Q: What is the target, and where does the binder sit on it?

A: It is a helix-turn-helix family protein from Bacillaceae. The binder, an antibody Fv, is modelled against a helical surface and an adjoining loop.

Q: Here is the target sequence: MISKRLSELRKKKKWPLQYIADQLNIAKSTYAGYESGYRQPSLEAVKELAQLFETSTDYLLGAADSPEKPDFHTIELTETAMLAHICFTIDGKPLTADDLNQMIAFIRVKREMDSTQPHHQ

Here is the starting design: VH: QVQLVQSGAEVKKPGASVKVSCKAFGYTFTDYIIHWVRQAPGQGLEWVGWIDAEEGGTKYAQKFQGRVTMTRDTSISTAYMELSRLRSDDTAVYYCARVDLDDEYEYADVWGQGTMVTVSS VL: DIQMTQSPSSVSASVGDRVTIACRASQDNDADANWYQQRPGKAPQLLIYATDKLQSGVPSRFSGSGSGTDFTLTINSLQPEDFATYYCQQMYDGRFTFGGGTKLEIK

Structure prediction before any mutation:
Amino acid sequence: MISKRLSELRKKKKWPLQYIADQLNIAKSTYAGYESGYRQPSLEAVKELAQLFETSTDYLLGAADSPEKPDFHTIELTETAMLAHICFTIDGKPLTADDLNQMIAFIRVKREMDSTQPHHQ
Amino acid sequence: QVQLVQSGAEVKKPGASVKVSCKAFGYTFTDYIIHWVRQAPGQGLEWVGWIDAEEGGTKYAQKFQGRVTMTRDTSISTAYMELSRLRSDDTAVYYCARVDLDDEYEYADVWGQGTMVTVSS
Amino acid sequence: DIQMTQSPSSVSASVGDRVTIACRASQDNDADANWYQQRPGKAPQLLIYATDKLQSGVPSRFSGSGSGTDFTLTINSLQPEDFATYYCQQMYDGRFTFGGGTKLEIK
């Protein structure tokens, strides 16, 4: 499982075996062994590989079906379906839906004001 | 010259064990995996297992699990396959073959000449 | 584990003919196929690795192709030394699996 997933991820990136070996500071033969199934990566190596490939350890270990990490860089606050399973907090206290709506309204007003006064920065 | 040279033919009785050797010449033994493949008379190729010449790790076909042991001695560049509790359907030519651990692809580029093992009462 | 099914199991052909041998994996492992030639009384020899790459010293009349579950070995302009048995093989999850073989005989 992990050997096939590593091979697929590397080939998608078009990286040579040597590049990954260099990034992990291991022998090329050791990394090649991970992809072929001749050698097994340690848990630390799995963590480093997940980070290098920008995927999850769950995906590499077969606990997730998608190589894509959830996109935590972008959360659209106006997308209600996406937010159904997310609890936002300030100072450890959860936000209500009304709190979020007020924050959205505030930021929309602020953006309008910034676009009319660019030199205040 | 790169080659794999195997030990000579063996005749064994049912219930005995056999140990076949495969000595490597002309290349760095520890850079390769040694696979063992057998061929019963008039039959096709059947994979037995492999040994990592550097680390000593092994994998065996399920059919042979519990009856086969693969070892190596890096000081003399030699791999061994021992098959125990022999029966008549173990009669075959046993081949060793090498696979480059550093290669992106997994293929057996050099084969030994084969060792005939005959199991008869 | 996977199974590899070769067809035909044998074929008769003449020198100069074009011969095609098929190999089918029981599941799609996103894996390449290798091809080996075995002359009578001899060890197998690698012909094709990674589906379509010729091993050093193999004549260009041999070619391989395929993807997914279906792989093909083609011999163009058959020569007398090509009469042998041919095996396909995959490696998946650290295991080798061979096809049943195709015996190529002189007509």

With each chain numbered sequentially, how do they meet?

A: Target Tyr38 is surrounded by heavy-chain Ile33, His35, Trp50, Val99 and Leu101 and light-chain Met91. Next to it in the loop, target Arg39 forms salt bridges with heavy-chain Asp52, Glu54 and Glu55. All structures and binding outcomes here are computed predictions, not measurements.

Q: The first variant changes heavy-chain aspartate 102 to glutamate and light-chain glycine 94 to alanine. What happens?

A: Predicted binding is stronger, and this becomes the running best. Heavy-chain Asp102 touches target Ser29 and hydrogen-bonds to its backbone; the longer glutamate gives up that bond but lies against both Lys28 and Ser29. Light-chain Gly94 only grazes target Ser36, whereas alanine, with its added methyl, meets Gly37 and Tyr38. Heavy-chain Leu101 also reaches target Gly33. The extra packing probably helps, though neither mutation can be credited alone.

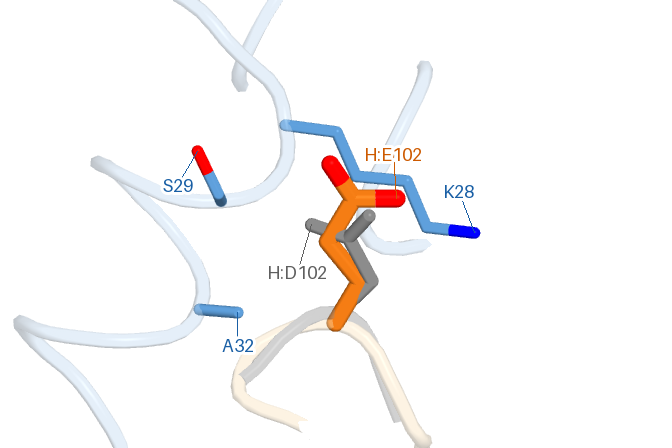
Heavy-chain aspartate 102 to glutamate, with the old side chain gray, the new one orange, and target Lys28, Ser29 and Ala32 blue. These views use one predicted model apiece and draw its polar contacts as dashes; a bond that most other predictions lack is treated as absent in the text.

Q: What about heavy-chain aspartate 52 to asparagine with light-chain aspartate 93 to tyrosine?

A: This ranks far lower than the running best. Neutral asparagine cannot keep heavy-chain Asp52's salt bridge to target Arg39, and tyrosine adds bulk where light-chain Asp93 merely brushes target Ser36. Either could hurt, but the variant cannot be placed reliably, so its contacts are unknown.

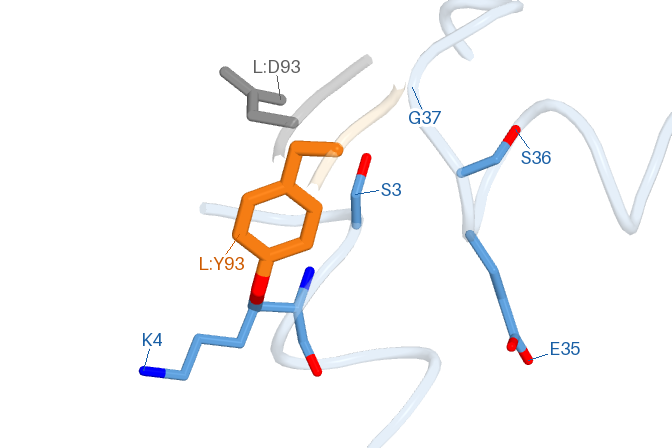
Light-chain aspartate 93 to tyrosine, with target Ser3, Lys4, Glu35, Ser36 and Gly37.

Q: And heavy-chain glutamate 54 to isoleucine with heavy-chain leucine 101 to lysine?

A: Predicted affinity decreases sharply, and no dependable arrangement emerges. Heavy-chain Glu54 pairs with target Arg39, while Leu101 rests on target Ser29, Gly33, Tyr38 and Arg39. Removing an acid and putting a positive charge beside that arginine plausibly spoils both attraction and packing.

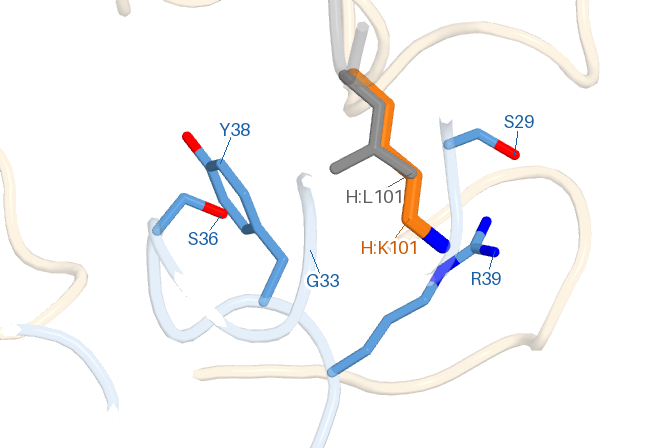
Heavy-chain leucine 101 to lysine, overlaid on the earlier design's pose, with target Ser29, Gly33, Ser36, Tyr38 and Arg39.

Q: How does heavy-chain glutamate 102 to serine fare?

A: Predicted binding is essentially unchanged, so glutamate stays. Serine keeps the contacts with target Lys28 and Ser29, and heavy-chain Glu104 gains a salt bridge to target Arg10. A negative charge at position 102 appears dispensable.

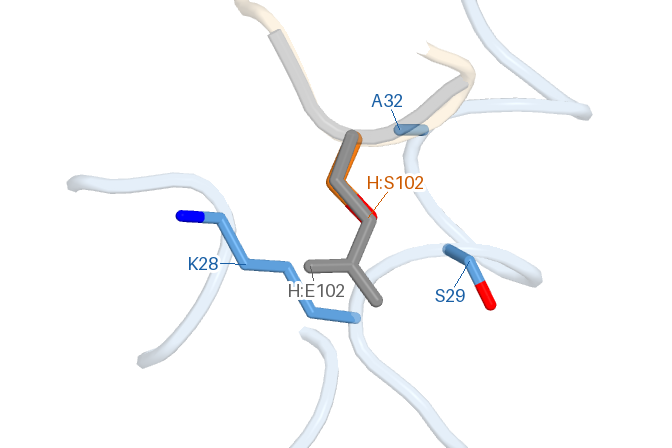
Heavy-chain glutamate 102 to serine, beside target Lys28, Ser29 and Ala32.

Q: What does heavy-chain isoleucine 33 to phenylalanine do?

A: It makes predicted binding much weaker. Isoleucine sits against target Tyr38, but with phenylalanine the binder's placement is uncertain. The large, rigid ring may crowd the space that the tyrosine needs.

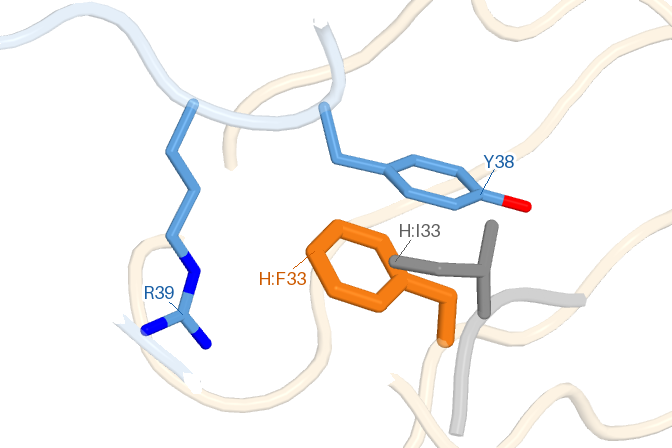
Heavy-chain isoleucine 33 to phenylalanine, with target Tyr38 and Arg39.

Q: And heavy-chain aspartate 52 to glutamine?

A: The variant ranks far lower and yields no trustworthy model of the complex. Glutamine is longer and uncharged, so it cannot reproduce the salt bridge to target Arg39. This lone mutation suggests that aspartate's charge, its short reach or both matter greatly.

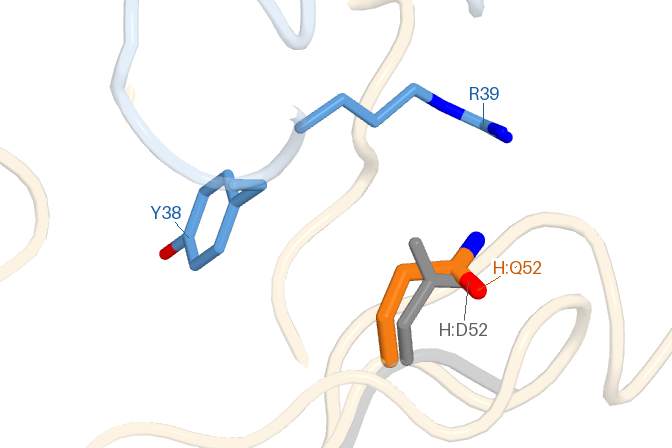
Heavy-chain aspartate 52 to glutamine, near target Tyr38 and Arg39.

Q: What about heavy-chain isoleucine 33 to leucine?

A: Predicted affinity decreases. Leucine still touches target Tyr38, but heavy-chain Leu101 loses contact with target Gly33. Isoleucine and leucine are the same size, so shape is the likely cause: branching close to the backbone may fit better here.

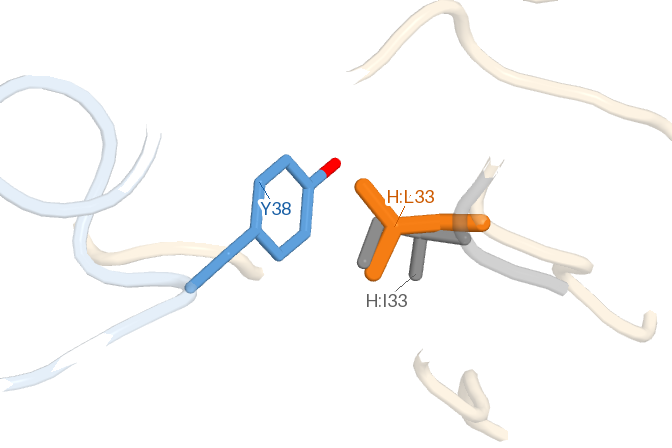
Heavy-chain isoleucine 33 to leucine, beside target Tyr38.

Q: How about heavy-chain glutamate 55 to aspartate with light-chain tyrosine 92 to glutamine?

A: The modelled interface deteriorates, and neither is kept. The shorter aspartate retains the salt bridge to target Arg39 but no longer lies along its side chain, which may be the cost. Light-chain residue 92 has no consistent target contact in either the running best or this variant, though an indirect effect remains possible.

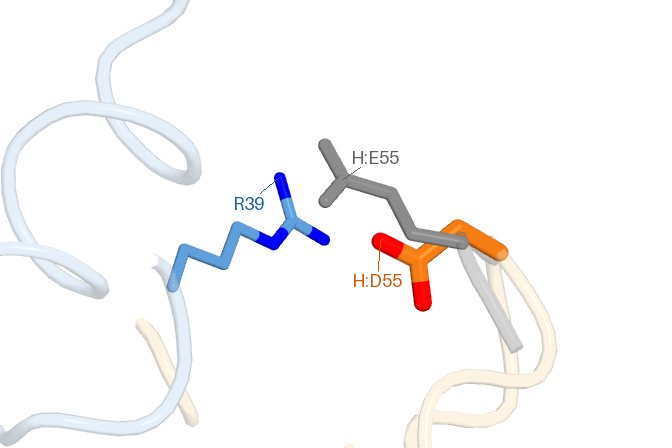
Heavy-chain glutamate 55 to aspartate, with target Arg39.

Q: What comes of heavy-chain isoleucine 33 to valine with heavy-chain glutamate 102 to alanine?

A: Predicted affinity increases, and both enter the running best. Valine maintains the contact with target Tyr38, and alanine those with target Lys28 and Ser29. Heavy-chain Leu101 leaves target Gly33, and light-chain Asn29 loses a backbone hydrogen bond to target Lys4. These contacts do not explain the gain, although smaller side chains might settle in with less strain.

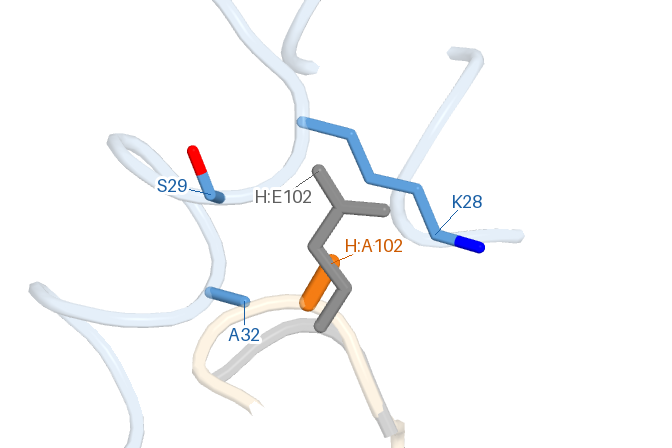
Heavy-chain glutamate 102 to alanine, near target Lys28, Ser29 and Ala32.

Q: And heavy-chain histidine 35 to isoleucine?

A: Predicted binding is weaker. Histidine both touches and hydrogen-bonds to target Tyr38, while isoleucine makes no lasting target contact. Heavy-chain Val99 also loses that tyrosine, and contacts around target Ser36 rearrange. New bonds from heavy-chain Glu106 to target Tyr38 and heavy-chain Glu104 to target Arg10 apparently cannot compensate.

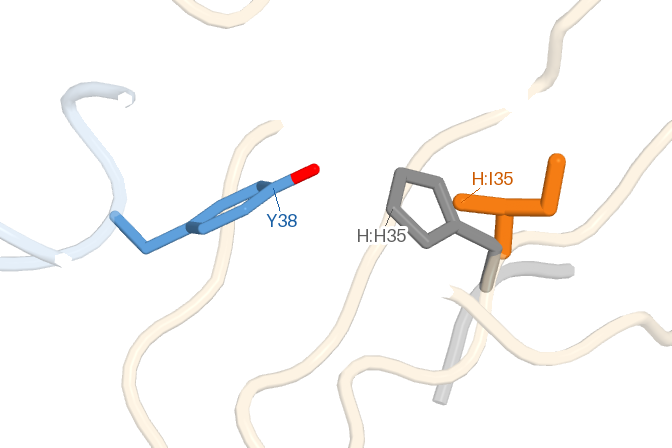
Heavy-chain histidine 35 to isoleucine, with target Tyr38.

Q: What happens with heavy-chain glutamate 106 to asparagine?

A: The modelled interface improves, giving a new running best. Glutamate simply rests against target Ser36, whereas asparagine hydrogen-bonds to it. Heavy-chain Leu101 gains contact with target Arg39, heavy-chain Glu104 bridges to target Arg10, and light-chain Met91 meets target Ser36. Light-chain Ala94 loses its backbone hydrogen bond to that serine and its contact with target Tyr38. A neutral amide may suit this uncharged patch better than an acid.

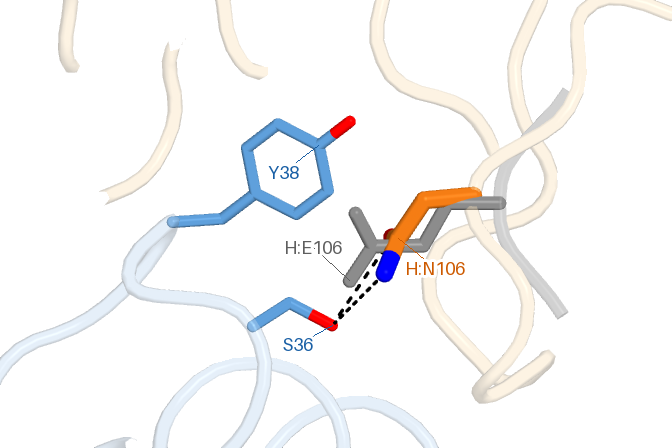
Heavy-chain glutamate 106 to asparagine, beside target Ser36 and Tyr38.

Q: How does heavy-chain glutamate 104 to tyrosine compare?

A: It ranks lower. Tyrosine hydrogen-bonds to target Ser7 and touches target Leu17 and Glu35, but the salt bridge to target Arg10 is gone. The charge pair seems worth more than the broader contact.

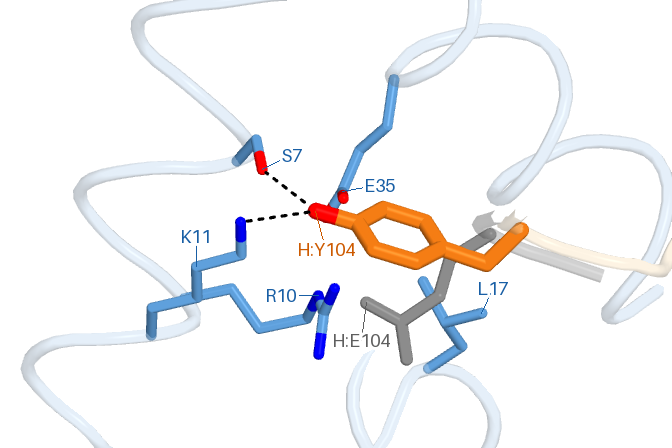
Heavy-chain glutamate 104 to tyrosine, among target Ser7, Arg10, Lys11, Leu17 and Glu35.

Q: And heavy-chain asparagine 106 to glutamine?

A: Predicted binding is stronger, so glutamine is carried forward. The hydrogen bond to target Ser36 gives way to packing against both Ser36 and Tyr38. One more methylene probably lets the side chain reach the tyrosine while staying neutral.

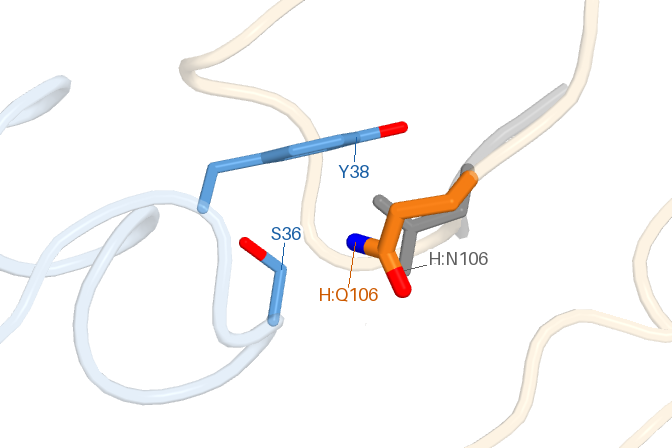
Heavy-chain asparagine 106 to glutamine, with target Ser36 and Tyr38.

Q: What about light-chain methionine 91 to phenylalanine?

A: The two rank about level, and methionine stays. Both lie against target Ser36 and Tyr38, suggesting that either hydrophobic side chain can cover this surface.

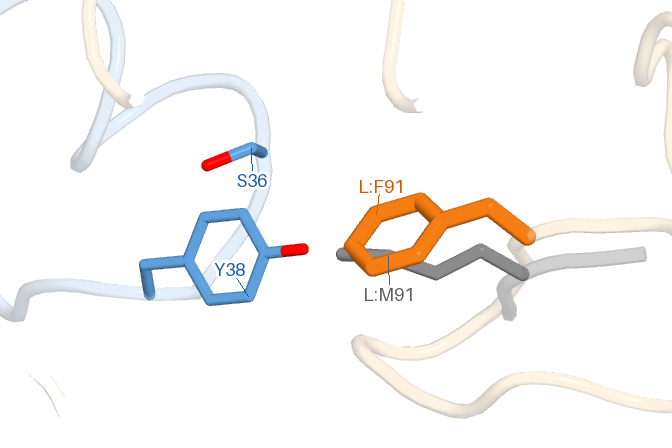
Light-chain methionine 91 to phenylalanine, near target Ser36 and Tyr38.

Q: And heavy-chain histidine 35 to arginine with light-chain methionine 91 to isoleucine?

A: Predicted affinity decreases greatly. Arginine still hydrogen-bonds to target Tyr38 but loses histidine's packing, and isoleucine holds neither of methionine's contacts. Heavy-chain Leu101 also comes away from target Ser29 and Arg39. Light-chain Asp93 gains a hydrogen bond to target Ser3, and light-chain Ala94 regains target Ser36 and Tyr38, but the disrupted pocket probably outweighs these. Either mutation may contribute.

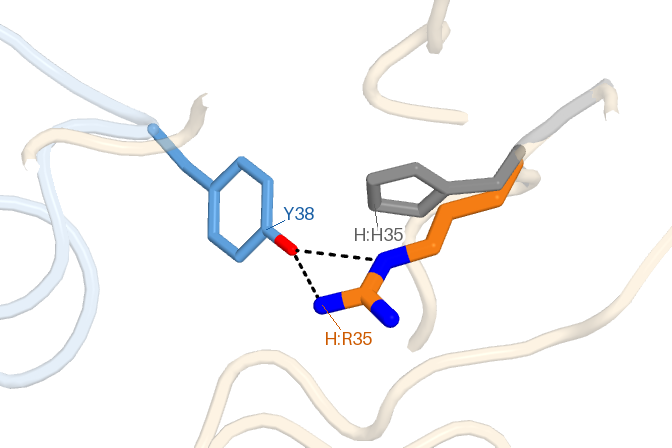
Heavy-chain histidine 35 to arginine, beside target Tyr38.

Q: Which design is best overall?

A: It carries heavy-chain isoleucine 33 to valine, aspartate 102 to alanine and glutamate 106 to glutamine, plus light-chain glycine 94 to alanine. It ranks far higher than the start, and its interface is predicted with confidence.

Its sequence is: VH: QVQLVQSGAEVKKPGASVKVSCKAFGYTFTDYVIHWVRQAPGQGLEWVGWIDAEEGGTKYAQKFQGRVTMTRDTSISTAYMELSRLRSDDTAVYYCARVDLADEYQYADVWGQGTMVTVSS VL: DIQMTQSPSSVSASVGDRVTIACRASQDNDADANWYQQRPGKAPQLLIYATDKLQSGVPSRFSGSGSGTDFTLTINSLQPEDFATYYCQQMYDARFTFGGGTKLEIK

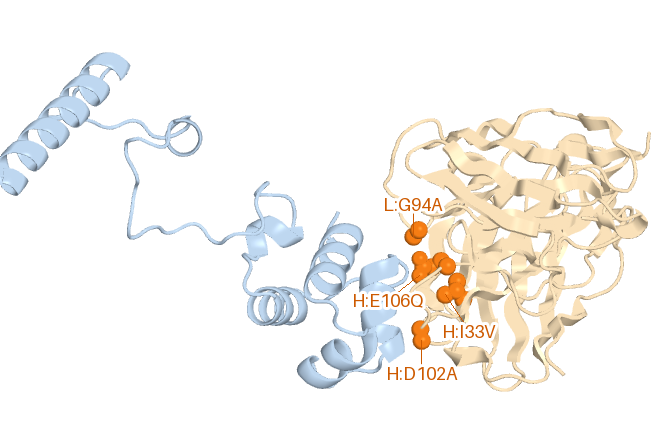
The whole final complex, with the target pale blue, the binder pale orange, and side chains that differ from the start as orange spheres.

Q: What does this target want from a binder?

A: The predictions favor a snug pocket for target Tyr38 and an acidic cluster for target Arg39. In the pocket, heavy-chain His35 supplies both packing and a hydrogen bond, alongside heavy-chain Val33, Trp50, Val99, Leu101 and the neutral Gln106, with methionine or phenylalanine at light-chain 91. The cluster is heavy-chain Asp52, Glu54 and Glu55, with the clearest evidence for Asp52.

Around this core, they favor heavy-chain Glu104 facing target Arg10. Alanine fits at heavy-chain 102 and light-chain 94, though each arrives alongside another mutation.

They disfavor phenylalanine or leucine at heavy-chain 33, replacing heavy-chain His35, and variants that strip acids from around target Arg39 or set a positive charge beside it. Well-matched shape and charge appear to matter more than simply touching more of the target.